# Fitting an antibody Fv to the BMC domain of CcmO

The target was the BMC domain of the carboxysome assembly protein CcmO from Synechococcus sp.

Target sequence: ALGVICTRSFPAVVGTADMMLKSADVTLIGYEKTGSGFCTAIIRGGYADIKLALEAGVATARQFEQYVSSTILPRPQGNLEAVLP

Starting Fv, numbered sequentially along each chain: VH: QVQLVESGGGVVRPGRSLRLSCAASGFTFSNHHMNWVRQAPGKGLEWVAYIRRSSGKTYYRDSVKGRFTISRDDSKNTLYLQMNSLRTEDTAVYYCARHGGLSSSTGLPINAMDVWGLGTTVTVSS VL: DIVMTQSPLSLSVTPGEPASISCRSSQSVVNSYGFSFLDWYLQKPGHSPQLLIYLASNRFSGVPDRFSGSGSGTEYTLKISRVEAEDVGVYYCMQNYQTPYTFGQGTKLEIK

This is the structural model for those sequences.
Amino acid sequence: ALGVICTRSFPAVVGTADMMLKSADVTLIGYEKTGSGFCTAIIRGGYADIKLALEAGVATARQFEQYVSSTILPRPQGNLEAVLP
Amino acid sequence: QVQLVESGGGVVRPGRSLRLSCAASGFTFSNHHMNWVRQAPGKGLEWVAYIRRSSGKTYYRDSVKGRFTISRDDSKNTLYLQMNSLRTEDTAVYYCARHGGLSSSTGLPINAMDVWGLGTTVTVSS
Amino acid sequence: DIVMTQSPLSLSVTPGEPASISCRSSQSVVNSYGFSFLDWYLQKPGHSPQLLIYLASNRFSGVPDRFSGSGSGTEYTLKISRVEAEDVGVYYCMQNYQTPYTFGQGTKLEIK
């Protein structure tokens, strides 16, 4: 499974990722920045670990009013996995 | 009632092996990372090893790396520490400790050792 | 390795009076989001350790509100507003920012 979380700034997304990696058994795939300044972290792991990680990440990001959005891709397409960083 | 109970300690000569066990009850063991922490007589606490939930990735303090192996059996709700090539400086009380989950009040990850066992004593002497 | 240094190493307090224990880390234990990966534990005589404070300032469930934690960067403090007889034991700070995780050397609290 893949998890995606978006925050309003790069320091927020890095700190959020740190909390997610400590809370569950997930690996960081990478970060993406948009032209709007929003920042996204992409994590990979089992569905239960991704769900736990995103719960921790959302709570973390909301505490500093940095949370934008998050989603779970339970079964990402194989070619999507190949192009991720 | 959330509980961790260690066993397998004893008195052994240097160079020998022991296997410690930690039986978990009252919570979903497979949802938690787990730690071993030790305390030599009259001394402070010393982190020994850590094992992640799911993948079971392991981490060790340098002084035990290569000699100790942390493992878990989620079907038996049990954490293990295999201790090989024991030295006198390994003499200590060994605690297992649960890595906390999310706080029910804030939703933040605790990421601390929120439940500890009673400890089991390992004595390595000639 | 991150070295954790506590002071004082021993503290004798009159019941009802405040106590303060300091913990200094050899490098920052704060992530980019501002969370300090610094815990406080109490080991009462003859018992296993128990968690008091996590993330520098959050009281663990069931810990009395006379306990508080503060600090950032490399400097952290545990305060007890009014010491009670049951607070006797050894207090440890611990960083879980990066492996190997490390404890301070401990502060023994006694009642005078």
């Amino acid at each position: 499974a893949l998890g995606v979380i978006c925050t309003r700034s790069f320091p927020a997304v890095v700190g959020t990722a740190d909390m997610m990696l400590k809370s569950a058994d997930v690996t960081l795939i990478g970060y993406e920045k948009t032209g709007s300044g929003f920042c996204t972290a992409i994590i990979r792991g089992g569905y239960a670990d991704i769900k736990l990680a995103l719960e921790a990440g959302v709570a973390t990001a909301r505490q500093f009013e940095q949370y934008v959005s998050s989603t779970i891709l339970p079964r990402p397409q194989g070619n999507l996995e190949a192009v991720l960083p | 009632q959330v509980q961790l109970v260690e066993s397998g300690g004893g008195v052994v000569r240097p160079g020998r092996s022991l296997r410690l066990s930690c039986a978990a009850s009252g919570f979903t063991f497979s949802n938690h990372h787990m730690n071993w922490v030790r305390q030599a007589p009259g001394k402070g606490l010393e982190w020994v090893a850590y094992i992640r939930r799911s993948s079971g990735k392991t981490y060790y303090r340098d002084s035990v790396k290569g000699r100790f192996t942390i493992s878990r059996d989620d079907s038996k709700n049990t954490l293990y520490l295999q201790m090989n090539s024991l030295r006198t400086e390994d003499t200590a009380v060994y605690y297992c400790a649960r890595h906390g989950g999310l706080s029910s009040s804030t939703g933040l990850p605790i990421n601390a050792m929120d439940v500890w066992g009673l400890g089991t004593t390992v004595t390595v002497s000639s | 390795d991150i070295v954790m240094t506590q002071s004082p190493l021993s503290l004798s307090v009159t019941p009802g009076e405040p106590a303060s224990i300091s913990c200094r880390s050899s490098q920052s234990v704060v992530n980019s989001y501002g969370f300090s990966f610094l815990d406080w534990y109490l080991q009462k005589p003859g018992h296993s350790p128990q968690l008091l404070i996590y993330l520098a300032s959050n009281r663990f469930s069931g810990v009395p509100d006379r306990f508080s934690g503060s600090g950032s960067g490399t400097e952290y403090t545990l305060k007890i507003s009014r010491v009670e007889a049951e607070d006797v034991g050894v207090y440890y700070c611990m960083q879980n920012y990066q492996t190997p995780y490390t404890f301070g050397q401990g502060t023994k609290l006694e009642i005078k």

All structures and outcomes described here were computed, and none was verified by experiment.

## CDR-L1 and CDR-H3 along the Pro11–Ser23 helix

The first mutant, heavy-chain Asn111→Phe / light-chain Tyr33→Gly, ranked far better than the starting design and became the parent sequence. In CDR-H3, Phe111 lay against target Lys22, as the asparagine had. In CDR-L1, Tyr33 had covered target Ala12, Gly15, Thr60, Phe64 and Gln66, whereas glycine only grazed the surface. Nearby, light-chain Asn31 gained packing and a hydrogen bond to the backbone of target Gly15. Removing the ring may have let the loop settle onto the helix, although this mutant alone could not separate the two mutations.

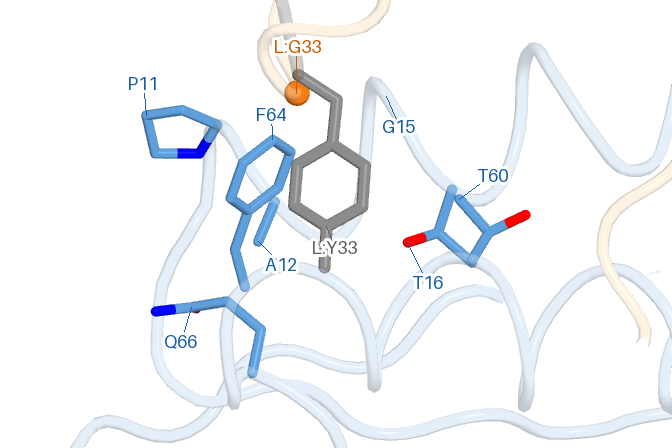
Light-chain Tyr33→Gly, with the old side chain in gray, the new residue in orange, and target residues including Ala12, Gly15 and Phe64 in blue. These views use one predicted model apiece and draw its polar contacts as dashes; the discussion ignores those that don't recur across predictions.

Heavy-chain His33→Phe / heavy-chain Phe111→Asn / light-chain Gly33→Tyr, which undid both mutations and altered CDR-H1, gave a poorer predicted binder. Heavy-chain Phe33 rested on target Ala24 and Asp25 but could not replace the histidine's hydrogen bond to the backbone of target Lys22. The restored tyrosine hydrogen-bonded to target Ala12 and Thr16. Each mutation's share of the loss was unresolved.

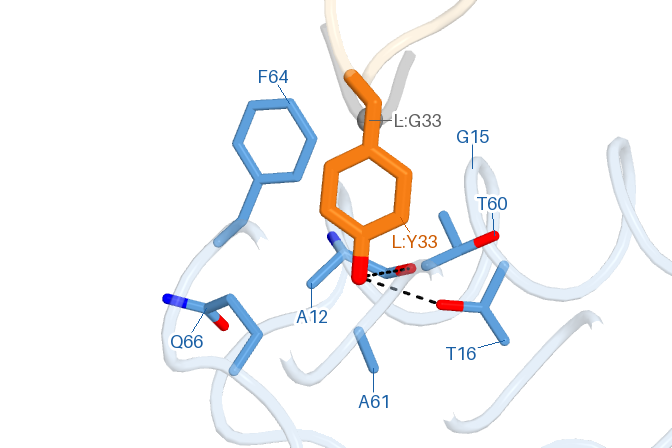
Light-chain Gly33→Tyr beside target Ala12, Gly15, Thr16 and Phe64.

With light-chain Gly33→Tyr alone, the modelled interaction got much weaker. The tyrosine again bonded to target Ala12 and Thr16 and packed broadly, but heavy-chain Arg53 lost touch with target Leu52, and heavy-chain Leu102 with target Glu55 and Ala56. Glycine was thus favored despite touching so little, perhaps because accommodating the ring shifted the rest of the Fv.

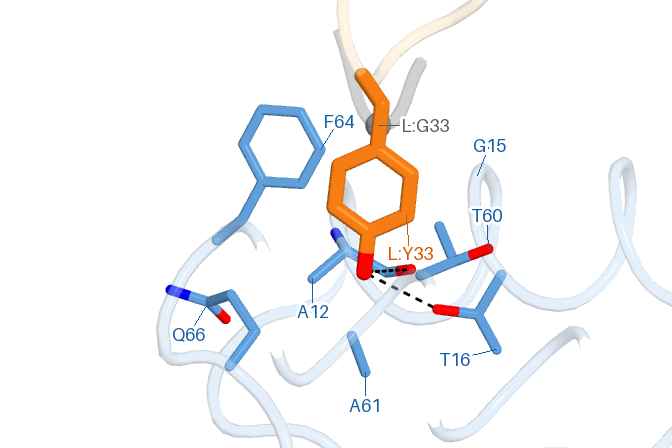
Light-chain Gly33→Tyr with target Ala12, Thr16, Thr60 and Phe64.

## CDR-H2 and the Ala24–Val26 loop

Heavy-chain Ser54→Gly probably ranked worse. The serine had leaned on target Asp25 and hydrogen-bonded to target Asp49, while glycine merely brushed Asp25. Neighboring heavy-chain Ser55 also lost a hydrogen bond to that aspartate. Any penalty may have come from the missing hydroxyl or a looser loop.

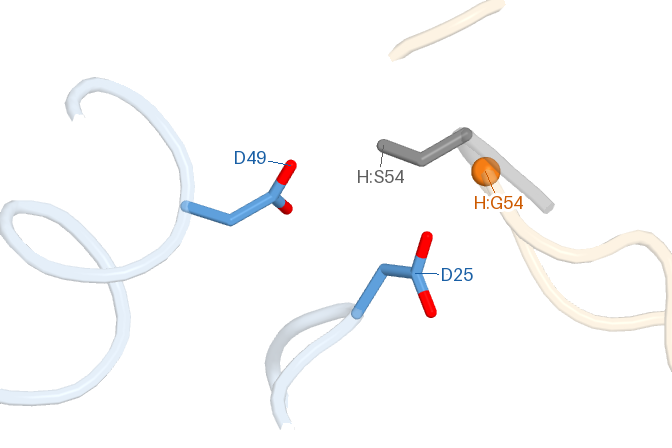
Heavy-chain Ser54→Gly near target Asp25 and Asp49.

Heavy-chain Arg52→Trp was expected to reduce affinity sharply. Arginine had donated hydrogen bonds to the backbone of target Leu21 and Ala24, where the end of a helix typically leaves carbonyls exposed. Tryptophan lay against target Ala24 and Asp25 without either bond, and heavy-chain His33 switched its backbone partner from target Lys22 to Ser23. Packing apparently could not substitute for the polar anchoring.

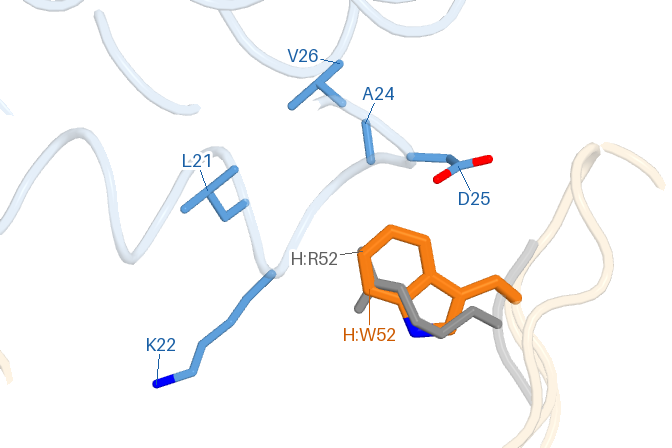
Heavy-chain Arg52→Trp against target Leu21, Ala24 and Asp25.

Heavy-chain Tyr50→Glu was predicted to be harmless, ranking about level with the parent sequence, and was not carried forward. Neither side chain made a lasting contact with the target, which probably explained the tolerance of such different chemistry.

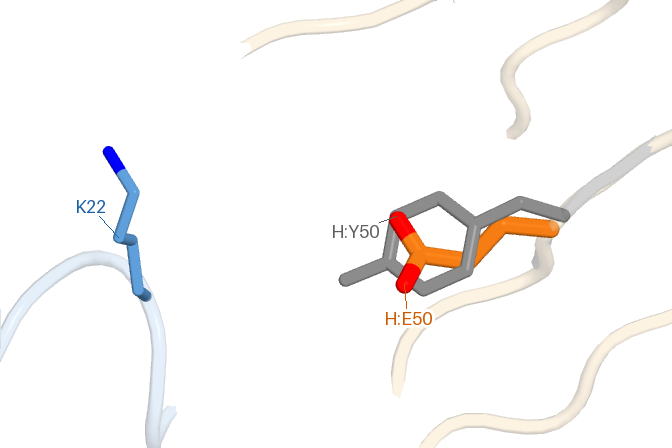
Heavy-chain Tyr50→Glu, shown with target Lys22.

## CDR-H3 and its neighboring loops

The heavy-chain mutant Ser55→Glu / Leu102→Asn / Leu108→Thr ranked far worse. In the parent sequence, Ser55 hydrogen-bonded to target Asp25, and the two CDR-H3 leucines lay along a target helix, Leu102 on Leu52, Glu55 and Ala56, and Leu108 on Ala59 and Gln63. The mutant could not be placed reliably, so its contacts were unknown. Putting a carboxylate beside Asp25 and shrinking the hydrophobic surface were both plausible costs.

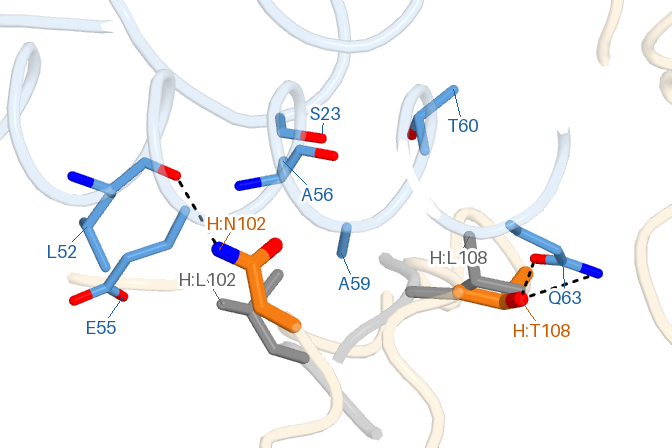
Heavy-chain Leu102→Asn / Leu108→Thr alongside target Leu52, Glu55, Ala56, Ala59 and Gln63.

Heavy-chain Leu108→Thr / light-chain Gly33→Trp / light-chain Tyr97→Met was a much poorer predicted binder, with no dependable binding geometry. It shortened the leucine facing target Ala59 and Gln63 and replaced the CDR-L3 tyrosine whose backbone bonded to target Lys22. Crowding by tryptophan would fit the result with tyrosine at light-chain position 33, but no single cause was isolated.

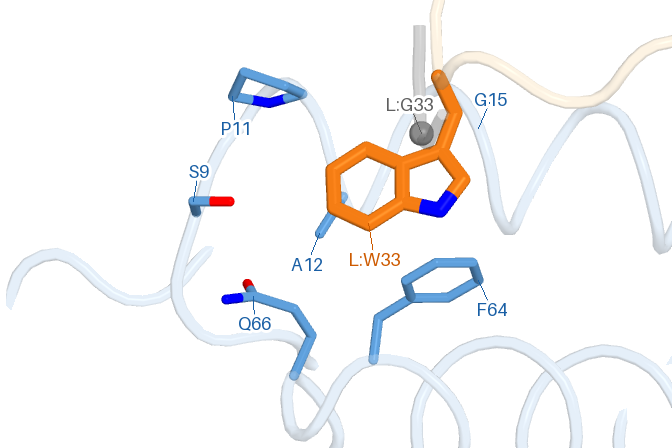
Light-chain Gly33→Trp near target Pro11, Ala12, Gly15 and Phe64.

Together, heavy-chain His33→Glu / Tyr50→Asp / Gly107→Leu were predicted to be very harmful. No trustworthy complex emerged, leaving only the old contacts to reason from. A charged glutamate could not donate the histidine's hydrogen bond to the backbone of target Lys22, and leucine may not have fitted where Gly107 skimmed target Glu55, Ala56 and Ala59. Two extra acids may also have been unwelcome near target Asp25.

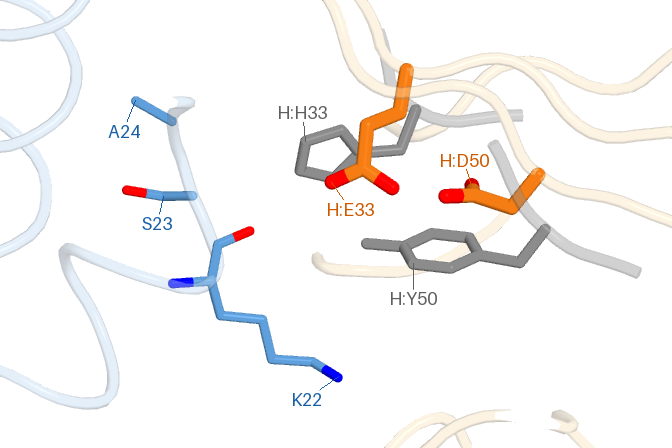
Heavy-chain His33→Glu / Tyr50→Asp with target Lys22, Ser23 and Ala24.

## Around target Asp49 and Leu52

Heavy-chain Arg53→Gly made the modelled interaction far weaker. This CDR-H2 arginine had formed a salt bridge with target Asp49 and rested against target Leu52. Glycine did neither, and heavy-chain Ser54 and Ser55 lost hydrogen bonds to target Asp49 and Asp25, respectively. The long, positive side chain seemed to hold the loop against this acidic patch.

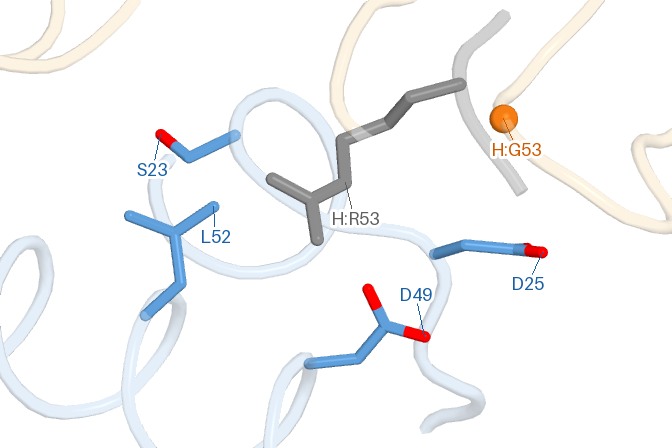
Heavy-chain Arg53→Gly facing target Asp25, Asp49 and Leu52.

At the same position, heavy-chain Arg53→Pro ranked far worse than the parent sequence, and its placement on the target was uncertain. Proline may have distorted the loop, but losing the arginine's charge and reach was the simplest explanation covering both substitutions.

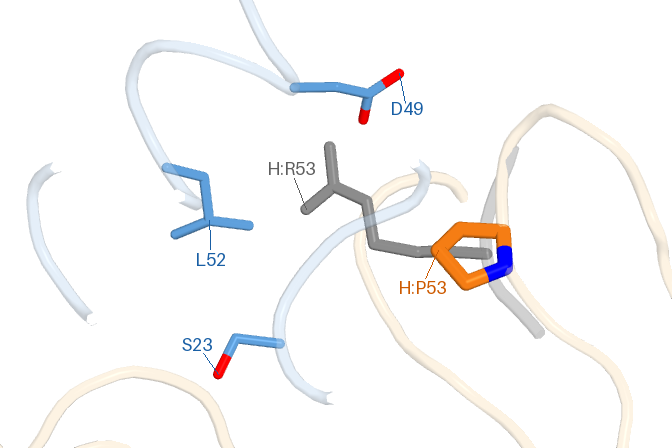
Heavy-chain Arg53→Pro with target Ser23, Asp49 and Leu52.

Heavy-chain Gly101→Ile / heavy-chain Phe111→Asn / light-chain Gly33→Tyr was expected to reduce affinity greatly. In CDR-H3, Ile101 reached target Leu52, where glycine had made no consistent contact, and Asn111 bonded to target Ser23. The tyrosine bonded to the backbone of target Thr60 and Ala61. Despite these gains, heavy-chain His33 lost its bond to target Lys22, and heavy-chain Arg53 left target Leu52. The tyrosine, unfavorable on its own, was the leading suspect.

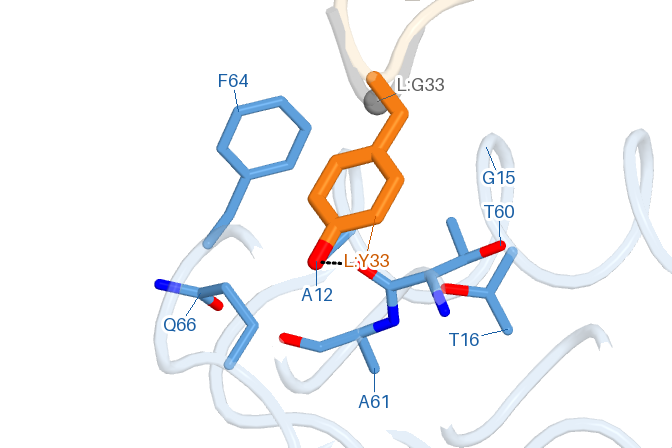
Light-chain Gly33→Tyr among target Gly15, Thr60, Ala61 and Phe64.

Heavy-chain Arg53→Pro / Leu108→Pro produced a far poorer predicted binder that found no convincing position on the target. It removed both the arginine paired with target Asp49 and the leucine lying on target Ala59 and Gln63. Since Arg53→Pro alone carried a large penalty, little could be learned about the second proline.

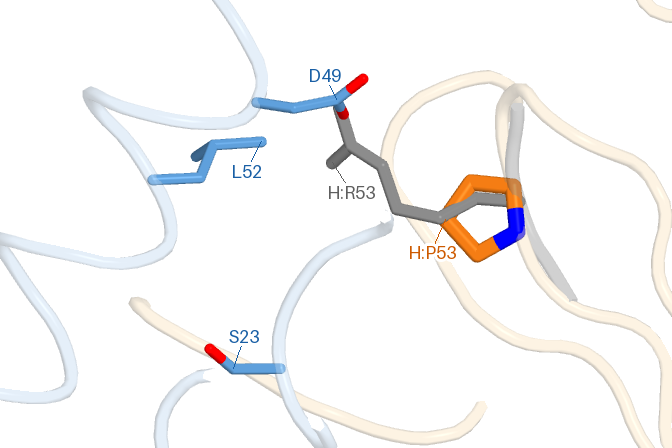
Heavy-chain Arg53→Pro in the double mutant, near target Asp49 and Leu52.

## The surface from Gly15 to Asp25

On its own, heavy-chain Phe111→Asn was predicted to be helpful, and this mutant became the parent sequence. Asparagine kept the packing against target Lys22 and added a hydrogen bond to target Ser23, which a phenyl ring could not offer. Heavy-chain Arg52 regained a salt bridge with target Asp25, and heavy-chain His99 bonded to the backbone of target Lys22. The sequence now differed from the start only by light-chain Tyr33→Gly, so the first mutant's gain belonged to that glycine.

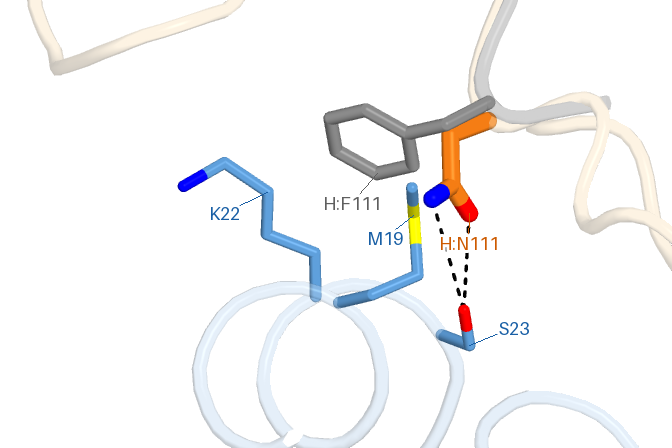
Heavy-chain Phe111→Asn beside target Met19, Lys22 and Ser23.

With heavy-chain Arg52→Tyr / heavy-chain Asn111→Gln / light-chain Asn31→Gln, the modelled interaction got stronger, and all three mutations were kept. Tyr52 gave up the salt bridge to target Asp25 and the bond to target Ala24 but packed against both. Unlike tryptophan, it preserved the hydrogen bond to the backbone of target Leu21.

Heavy-chain Gln111 still bonded to target Ser23 while its packing moved from Lys22 to Met19. Light-chain Gln31 retained the bonds to target Gly15 and Asp18 and added packing against Asp18 and Met19. The longer amides may have covered more surface without sacrificing their polar partners. The gain came despite lost hydrogen bonds from heavy-chain Ser54 and Ser55, and could not be assigned to any one mutation.

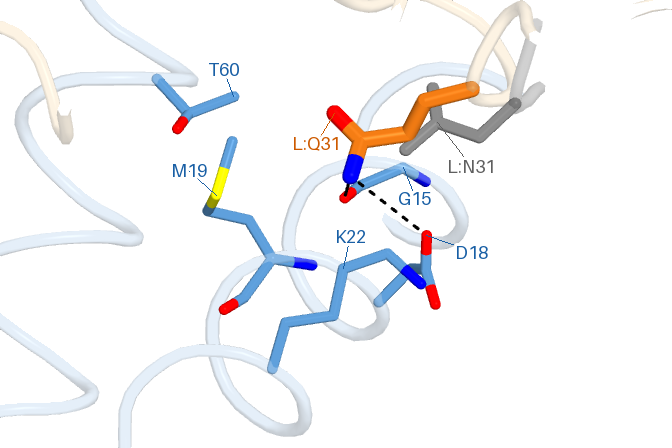
Light-chain Asn31→Gln against target Gly15, Asp18 and Met19.

## The interface as a whole

This last mutant was the best overall, ranking far better than the start, with a confidently predicted interface. It carried heavy-chain Arg52→Tyr / Asn111→Gln and light-chain Asn31→Gln / Tyr33→Gly.

Final sequence: VH: QVQLVESGGGVVRPGRSLRLSCAASGFTFSNHHMNWVRQAPGKGLEWVAYIYRSSGKTYYRDSVKGRFTISRDDSKNTLYLQMNSLRTEDTAVYYCARHGGLSSSTGLPIQAMDVWGLGTTVTVSS VL: DIVMTQSPLSLSVTPGEPASISCRSSQSVVQSGGFSFLDWYLQKPGHSPQLLIYLASNRFSGVPDRFSGSGSGTEYTLKISRVEAEDVGVYYCMQNYQTPYTFGQGTKLEIK

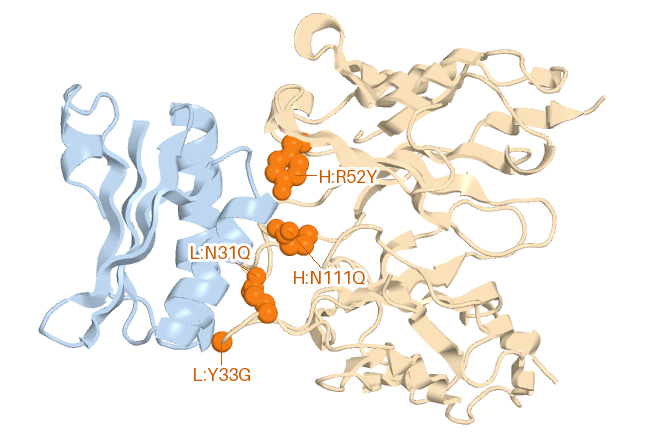
The final complex, with the target in pale blue, the Fv in pale orange and the side chains changed from the start as orange spheres.

The predictions most clearly favored glycine at light-chain position 33, opposite target Ala12 and Gly15, and arginine at heavy-chain position 53, reaching target Asp49 and Leu52. They also favored hydrogen-bonding side chains along the target's Pro11–Ser23 helix: an amide at heavy-chain 111 for Ser23 and, on less direct evidence, tyrosine or arginine at heavy-chain 52 for the Leu21 backbone, histidine at heavy-chain 33 for the Lys22 backbone, and glutamine at light-chain 31 for Gly15 and Asp18.

Nonpolar side chains completed the preferred interface, although none was tested alone. Heavy-chain Pro109 and light-chain Phe35 and Phe37 surrounded target Met19, while heavy-chain Leu102 and Leu108 lay on target Glu55 and Gln63.

The predictions argued against an aromatic ring at light-chain 33, tryptophan at heavy-chain 52, glycine or proline at heavy-chain 53, and phenylalanine at heavy-chain 111. More tentatively, they disfavored new acids near target Asp25 and small polar replacements for the CDR-H3 leucines.